Q: The target is a DUF5615 domain-containing protein from Methylobacterium, with this sequence: MKLVVDMNLSIAWIDALERRGFTAAHWSTIGPQDATDEAIMEWARANGAIVLTRDLDFGAALTRNALIAPSVIQLRCGRVELERHLALVTRVLSEHGGPLEIGAIITIEDERVRVRILDPNPIS

The starting minibinder is: HKNLAELIAEAKRDFEYQKSRYEKLAAKGKFSLSIQGLLKRFKLIIKYFEKQEDTEENREQFKELANGFVESLEKAIKALAKAPPNLANQ

This is the structural model for those sequences.
Amino acid sequence: MKLVVDMNLSIAWIDALERRGFTAAHWSTIGPQDATDEAIMEWARANGAIVLTRDLDFGAALTRNALIAPSVIQLRCGRVELERHLALVTRVLSEHGGPLEIGAIITIEDERVRVRILDPNPIS
Amino acid sequence: HKNLAELIAEAKRDFEYQKSRYEKLAAKGKFSLSIQGLLKRFKLIIKYFEKQEDTEENREQFKELANGFVESLEKAIKALAKAPPNLANQ
């Protein structure tokens, strides 16, 4: 299980995630710093990576285009506190691995976790 | 109103019914579309929701996904019914 960490989270997340046993890369080491969300998602999809971000636009794009990859973890907080939010993210990775494997948008808001499994044939 | 466990049980029965219809059509013609990805995804979703708390949000999400699975299988059945006969049987 691999993570790509978006530009809106610090590179400090990489060492923190790796100490918890996860493979991670910060987008700044992969591609242009002004890359679109779509470019980041395309790379993540091709590489089987989960996107970790503070931006809701990733989940919205997946839903709008009826895509089932990449899975996205969206961290909604006013201020990122690395150790606290790292604990929440690692709990999500361990508890919701099934949804993350098949395609999901997971939103972490404060201590609340919301899981939306992606559906290639949504009913509307 | 049905609780989450009842919704899961209903979805499993409905899915199995449609899967059986698909398999009967596929056996007749030998030509078939693969539904293995759909089966795998359905099993994983069932396993996930069997462990979730019975909340309105979880019930609504499950109902939406379950209806999507039935619709996907119905589309596969319609496509298979229109497929040409298998030439090996003629």
């Amino acid at each position: 299980m691999k993570l790509v960490v978006d530009m809106n989270l610090s590179i400090a997340w990489i060492d923190a995630l790796e100490r918890r046993g996860f493979t991670a890369a910060h987008w700044s080491t992969i591609g242009p710093q002004d890359a679109t969300d779509e470019a980041i998602m395309e790379w993540a999809r091709a590489n089987g990576a989960i996107v970790l971000t503070r931006d809701l636009d990733f989940g919205a794009a997946l839903t709008r285009n009826a895509l089932i990859a990449p899975s996205v973890i969206q961290l909604r907080c006013g201020r990122v506190e690395l150790e606290r939010h790292l604990a929440l993210v690692t709990r999500v990775l361990s508890e919701h691995g099934g949804p993350l494997e098949i395609g999901a948008i997971i939103t972490i808001e404060d201590e609340r976790v919301r899981v939306r499994i992606l559906d290639p044939n949504p009913i509307s | 109103h049905k609780n989450l466990a009842e919704l899961i049980a209903e979805a499993k029965r409905d899915f199995e019914y449609q899967k059986s219809r698909y398999e009967k059509l596929a056996a007749k013609g030998k030509f078939s579309l693969s539904i293995q990805g759909l089966l795998k995804r359905f099993k994983l979703i069932i396993k996930y929701f069997e462990k979730q708390e019975d909340t309105e949000e979880n019930r609504e999400q499950f109902k939406e996904l379950a209806n999507g699975f039935v619709e996907s299988l119905e589309k596969a059945i319609k496509a298979l019914a229109k497929a040409p006969p298998n030439l090996a049987n003629q």

A: All the structures and binding outcomes here are computed predictions, not measurements.

Q: Is there any binding benefit from Leu44Ala/Ile45Leu, in the binder's second helix?

A: Yes, a large predicted benefit, and this variant becomes the running best. Both old side chains rest against target Ile102, and Ile45 also meets target Ile117. In the shifted pose, Ala44 meets target Glu101 and Ile102, while Leu45 keeps only Ile102.

Elsewhere the binder gains contact with target Ile68, Gly98 and Pro120, but gives up hydrogen bonds to the backbone of Ile117 and Leu118. The smaller alanine may let the helix settle differently, though neither swap can be credited alone.

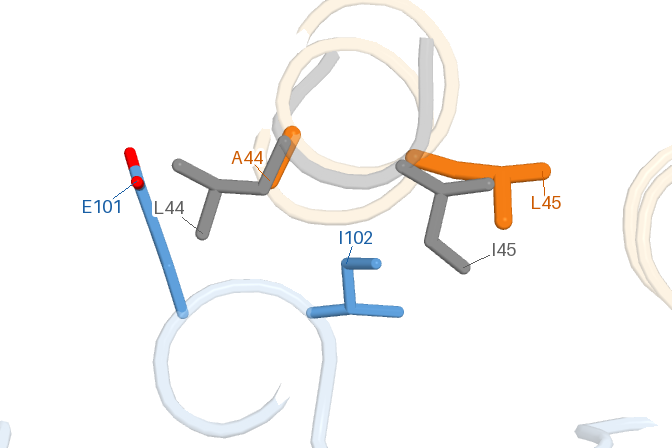
Leu44Ala/Ile45Leu beside target Glu101 and Ile102, with the old binder laid onto the new pose, old side chains gray, new ones orange and target residues blue. Each close-up shows one of several predicted models, with close polar atoms joined by dashes; only those that persist from model to model count as bonds in the text.

Q: Is Glu71Lys, in the third helix, better, worse or a tie?

A: Better, as predicted, so it joins the running best. Binder Glu71 touches target Asn121 and hydrogen-bonds to it, whereas lysine keeps only the touch. A positive charge may suit the neighborhood of target Asp119, but the contacts don't explain the gain.

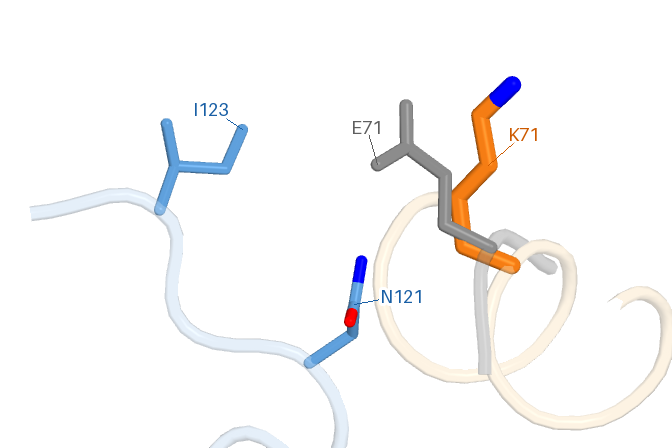
Glu71Lys with target Asn121 and Ile123.

Q: What affinity change is expected for Ala9Glu/Gln36Glu?

A: None to speak of, so the running best stands. These positions, in the binder's first and second helices, make no lasting contact with the target before or after the swaps.

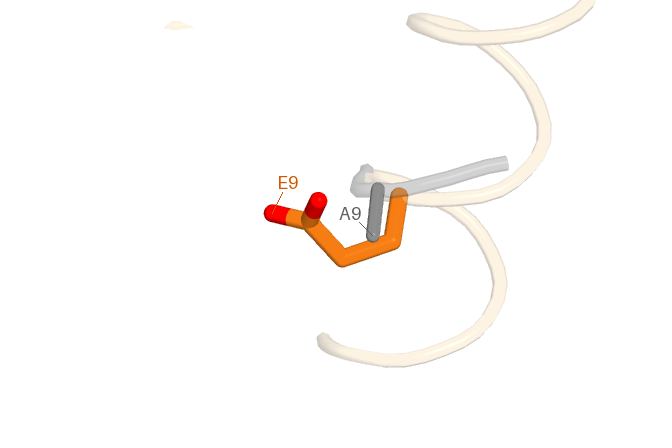
Ala9Glu, with no target residue near enough to draw.

Q: Would Gln61Tyr/Glu64Ala, in the third helix, tighten or loosen the grip?

A: Likely neither, by the prediction, and the pair is not kept. Binder Gln61 only grazes target Ile117, while tyrosine lies against it and hydrogen-bonds to its backbone. Binder position 64 brushes target Asp119 either way. The added contact brings no evident net gain.

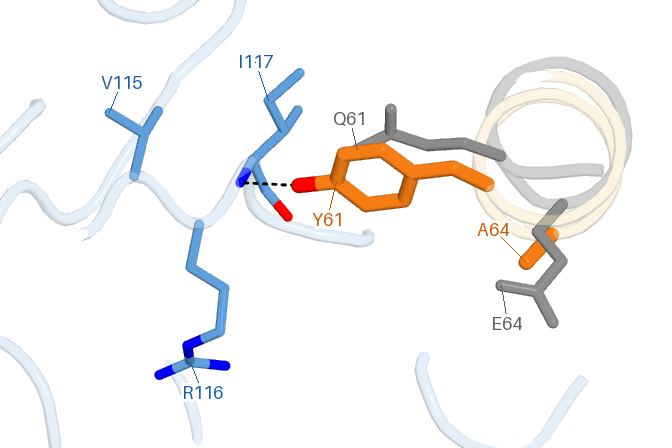
Gln61Tyr/Glu64Ala with target Val115, Arg116 and Ile117.

Q: Does binding benefit from Glu64Lys?

A: No benefit and no harm are predicted, so nothing carries forward. Lysine could in principle pair with target Asp119, but it only skims that residue, as glutamate does. Binder Leu38 also eases away from target Pro120.

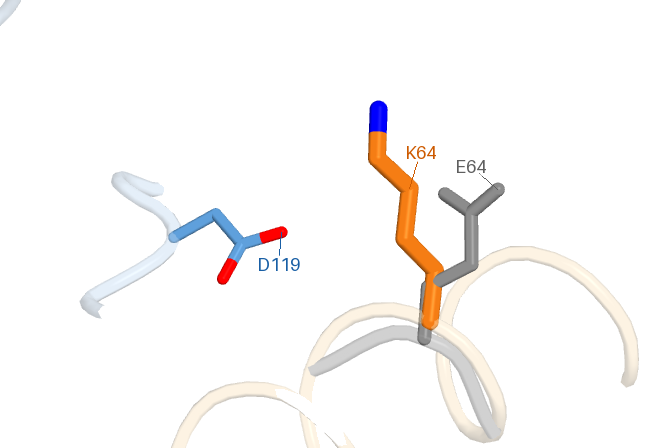
Glu64Lys beside target Asp119.

Q: How does Phe15Tyr/Glu64Lys rate: better, worse or a tie?

A: Better in the prediction, and both swaps enter the running best. Binder position 64 still only skims target Asp119, and neither ring at position 15, in the binder's first helix, steadily meets the target. Since Glu64Lys alone ties, Tyr15 seems to matter, by itself or together with Lys64, for reasons the contacts don't show.

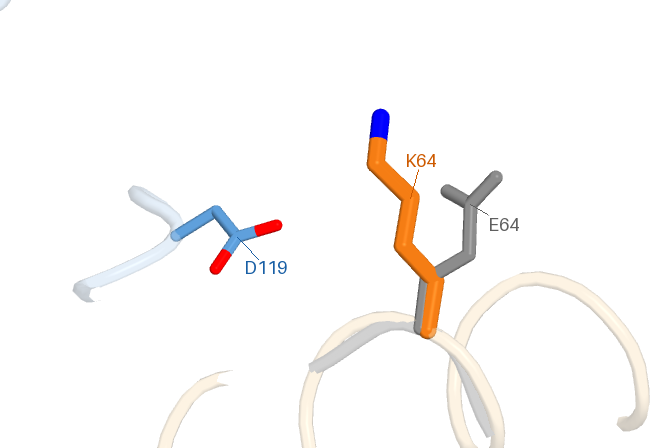
The Glu64Lys swap of this pair, with target Asp119.

Q: What is the expected affinity change for Arg41Tyr/Ser72Met?

A: A large decrease, so the running best stays. Arg41, in the binder's second helix, lies against target Ile68 and Ile102 and hydrogen-bonds to the backbone of Glu101 and Ile102. Tyrosine keeps the packing without those bonds.

In the third helix, Met72 retains serine's contact with target Pro120 and adds Asn121, which binder Lys71 and Lys75 both let go. Binder Lys64 gains a salt bridge to target Asp119. The lost hydrogen bonds are a plausible cost, but either swap could contribute.

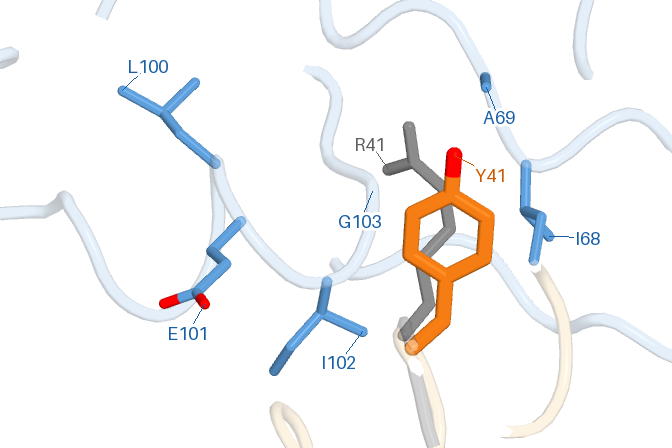
Arg41Tyr among target residues including Ile68, Glu101 and Ile102.

Q: Would Leu38Tyr/Gly68Glu make the grip tighter or looser?

A: Much looser, as modelled, and the variant is set aside. In the binder's second helix, Tyr38 presses on target Ile68 and Pro120, which leucine only brushes. In the third, Gly68 grazes the target loop from Asp119 to Asn121. Glutamate there meets Pro120 and hydrogen-bonds to Asn121, but puts its negative charge near that of Asp119.

Binder Lys71, Ser72 and Lys75 lose their hold on this loop, although Lys64 gains a salt bridge to it. Repulsion and crowding may outweigh the new contacts.

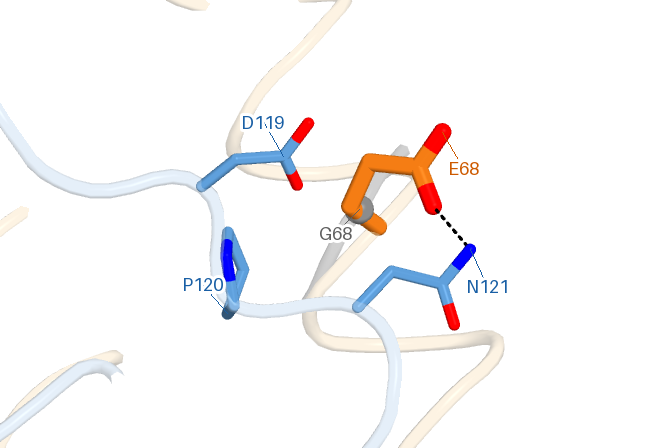
Gly68Glu with target Asp119, Pro120 and Asn121.

Q: Any binding benefit from Leu65Arg/Lys75Ile, in the third helix?

A: None. The pair is a predicted liability and is dropped. Arg65 keeps leucine's contacts with target Ile117 and Asp119 and adds a hydrogen bond to the Ile117 backbone, but Ile75 cannot replace lysine's bond to target Asn121. Binder Ser72 loses target Pro120, while binder Phe49 and Lys64 gain contacts. The cost may come from releasing Asn121 or from placing a charge against nonpolar Ile117.

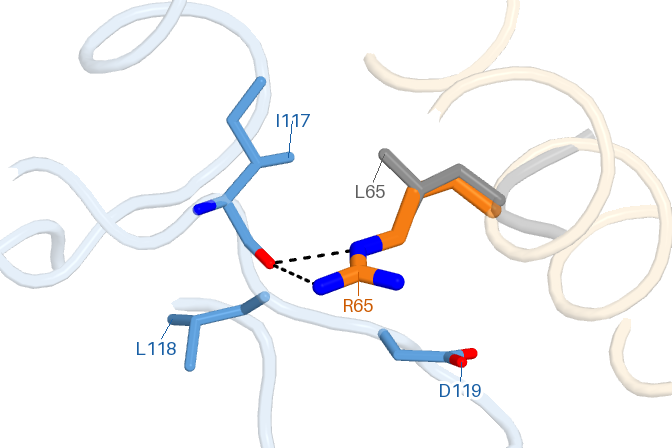
Leu65Arg with target Ile117, Leu118 and Asp119.

Q: Which tag fits Leu65Ile/Gly68Ser: better, worse or tie?

A: Worse, by the prediction, so the running best holds. Ile65 keeps target Ile117 but loses Asp119. Ser68 turns glycine's light touch into hydrogen bonds with target Asp119 and the Asn121 backbone. Meanwhile binder Lys71 and Lys75 release target Asn121, and binder Ser72 trades packing against target Pro120 for a backbone hydrogen bond. A side chain at binder position 68 may disturb how the loop sits, though that swap is not isolated.

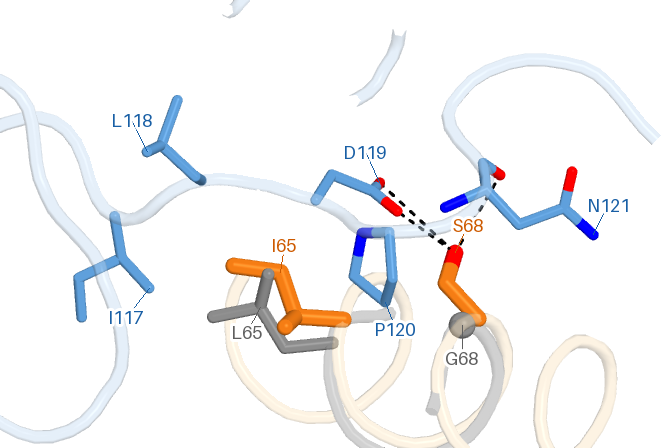
Leu65Ile/Gly68Ser along target Ile117 through Asn121.

Q: How is affinity expected to change with Lys64Val/Phe69Tyr, also in the third helix?

A: Hardly at all, and neither swap is kept. Valine, like lysine, only grazes target Asp119. Binder Phe69 nestles against target Ile68, Ile102 and Pro120, and tyrosine keeps all but Ile102. Binder Lys75 also loses its bond to target Asn121, which suggests that bond is not essential by itself.

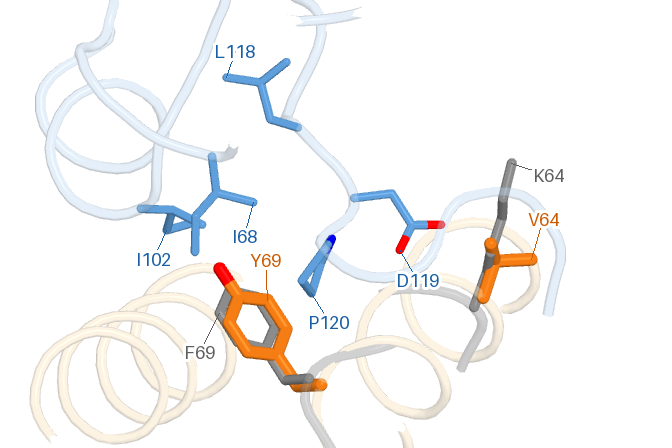
Lys64Val/Phe69Tyr with target residues including Ile68, Ile102, Asp119 and Pro120.

Q: Would Leu45Val/Tyr48Ile, in the second helix, tighten or loosen the hold?

A: Loosen it greatly, in the prediction, so the pair is dropped. In the running best, Leu45 meets target Ile102, and Tyr48 spreads across target Gly98, Pro99, Ile102 and Ile117. The variant cannot be placed reliably, so its contacts are unknown. Smaller, beta-branched side chains probably cover this nonpolar patch poorly.

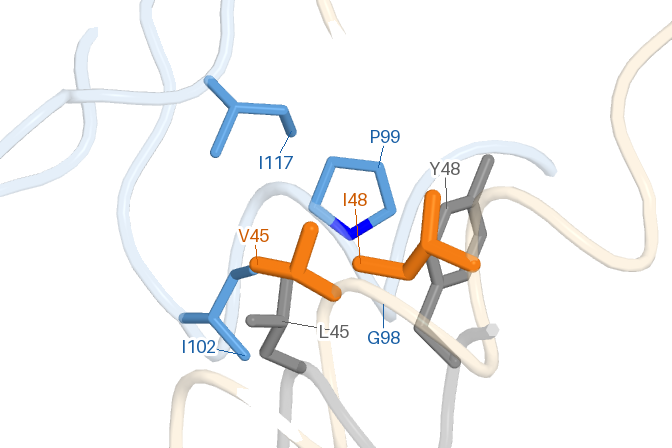
Leu45Val/Tyr48Ile with target Gly98, Pro99, Ile102 and Ile117.

Q: Does Arg41Phe/Phe69Trp offer any binding benefit?

A: None. It is a severe predicted liability and is not kept. Binder Arg41 and Phe69 both lean on target Ile68 and Ile102, but the variant has no trustworthy bound arrangement to compare. Phenylalanine cannot supply arginine's hydrogen bonds, and tryptophan may crowd the shared site.

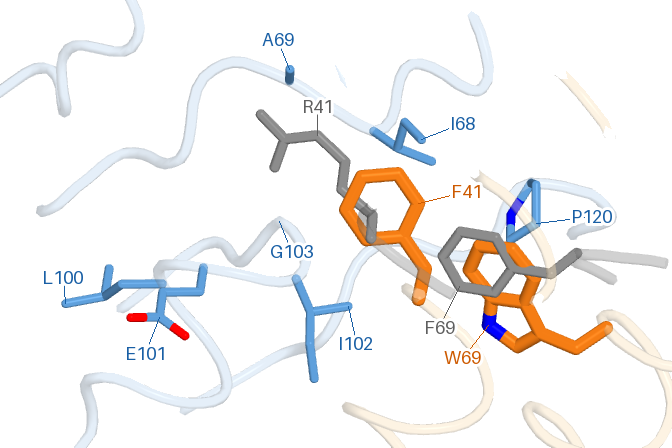
Arg41Phe/Phe69Trp with target residues including Ile68, Glu101, Ile102 and Pro120.

Q: Better, worse or a tie for Leu45Glu?

A: Far worse, as computed, leaving the running best unchanged. Leucine sits against target Ile102, while with glutamate the binder's placement becomes uncertain. The likely reason is the cost of burying a charge against a hydrophobic surface.

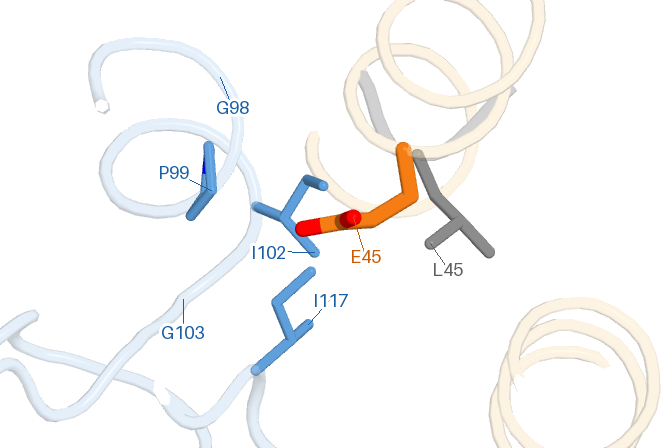
Leu45Glu laid onto the earlier design's pose, near target Pro99, Ile102 and Ile117.

Q: What affinity change is expected from Arg41Val alone?

A: A large decrease, so arginine stays. Valine still touches target Ile68 and Ile102 but makes no hydrogen bonds to the backbone of Glu101 and Ile102. Binder Ala44 and Phe69 also lose target Ile102. This single swap suggests that nonpolar contact is not enough here, and that arginine's reach and bonds help seat its neighbors.

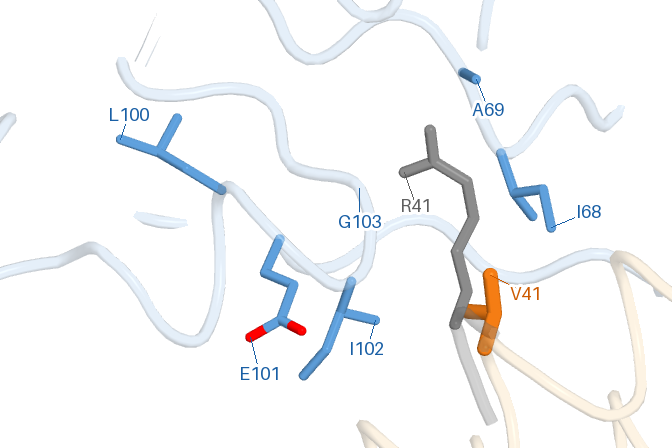
Arg41Val with target residues including Ile68, Glu101 and Ile102.

Q: Would Leu38Ala/Leu65Phe strengthen or weaken the grip?

A: Weaken it sharply, by the prediction, and the pair is left behind. Ala38 gives up leucine's faint contact with target Ile68 and Pro120. Phe65 keeps target Ile117 and Asp119 and adds Pro120. Binder Lys64 gains a salt bridge to target Asp119, but binder Arg41, Lys71 and Ser72 lose their links to target Glu101, Asn121 and Pro120, respectively. The bulky ring may displace the loop, though trimming Leu38 could also matter.

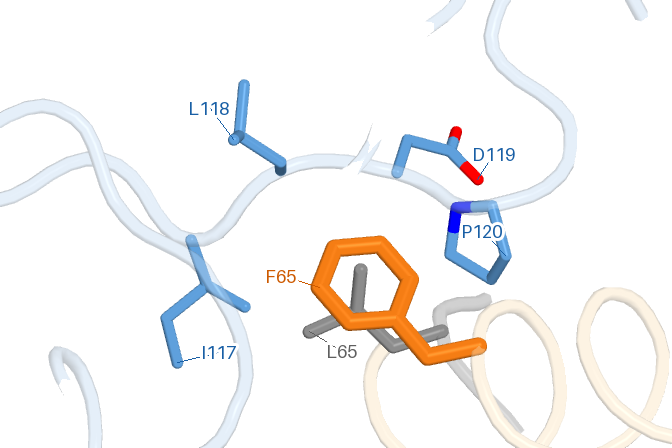
Leu65Phe along target Ile117 through Pro120.

Q: Is there a binding benefit from Leu38Ile/Arg41Val?

A: None. A large loss is predicted, and the running best stands. Ile38 grazes target Ile68 but no longer Pro120. Val41 again lacks arginine's backbone bonds, binder Ala44 loses target Glu101 and Ile102, and binder Phe69 loses Ile102 too. Arg41Val alone does similar damage, so Leu38Ile shows no sign of rescuing it.

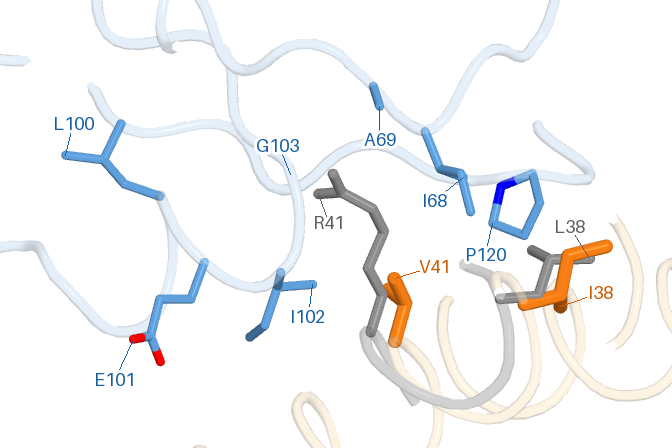
Leu38Ile/Arg41Val with target residues including Ile68, Glu101, Ile102 and Pro120.

Q: Which design is best overall?

A: The one carrying Phe15Tyr/Leu44Ala/Ile45Leu/Glu64Lys/Glu71Lys. It is predicted to bind far better than the start, with a confidently modelled interface.

Its sequence is: HKNLAELIAEAKRDYEYQKSRYEKLAAKGKFSLSIQGLLKRFKALIKYFEKQEDTEENREQFKKLANGFVKSLEKAIKALAKAPPNLANQ

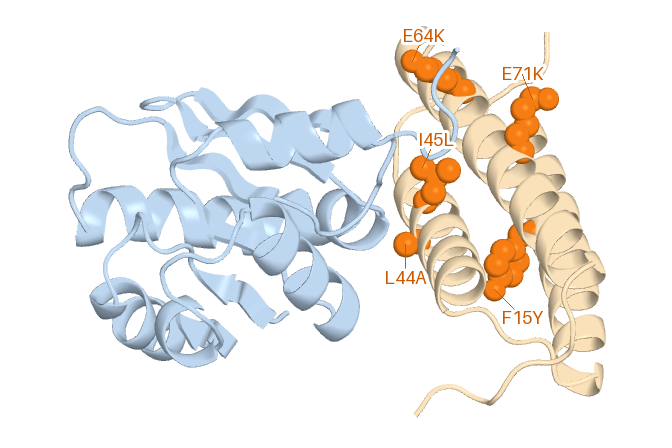
The whole final complex, with the target pale blue, the binder pale orange and side chains that differ from the start as orange spheres.

Q: What does this target want from a binder?

A: The predictions favor nonpolar cover around target Ile102, secured by hydrogen bonds to the nearby backbone. On the binder's second helix, Arg41 supplies those bonds, a small Ala44 paired with a hydrophobic Leu45 fits against Ile102, and the ring of Tyr48 spans the patch between target Pro99 and Ile117.

On the binder's third helix, they favor Leu65 against target Ile117 and Asp119, and phenylalanine or tyrosine at 69 against target Ile68 and Pro120. Binder Gly68 and Ser72 appear to leave room for the target loop, while binder Lys71 and Lys75 reach its Asn121. Binder Tyr15 with Lys64 also helps, without a clear structural reason.

The predictions argue most directly against valine in place of binder Arg41 and a negative charge at 45. Paired swaps also warn against aromatic rings at 41, shrinking 45 and 48 together, and replacing binder Leu65 or Gly68. Extra contacts alone are a poor guide, since several variants gain a salt bridge or hydrogen bond and still lose predicted affinity.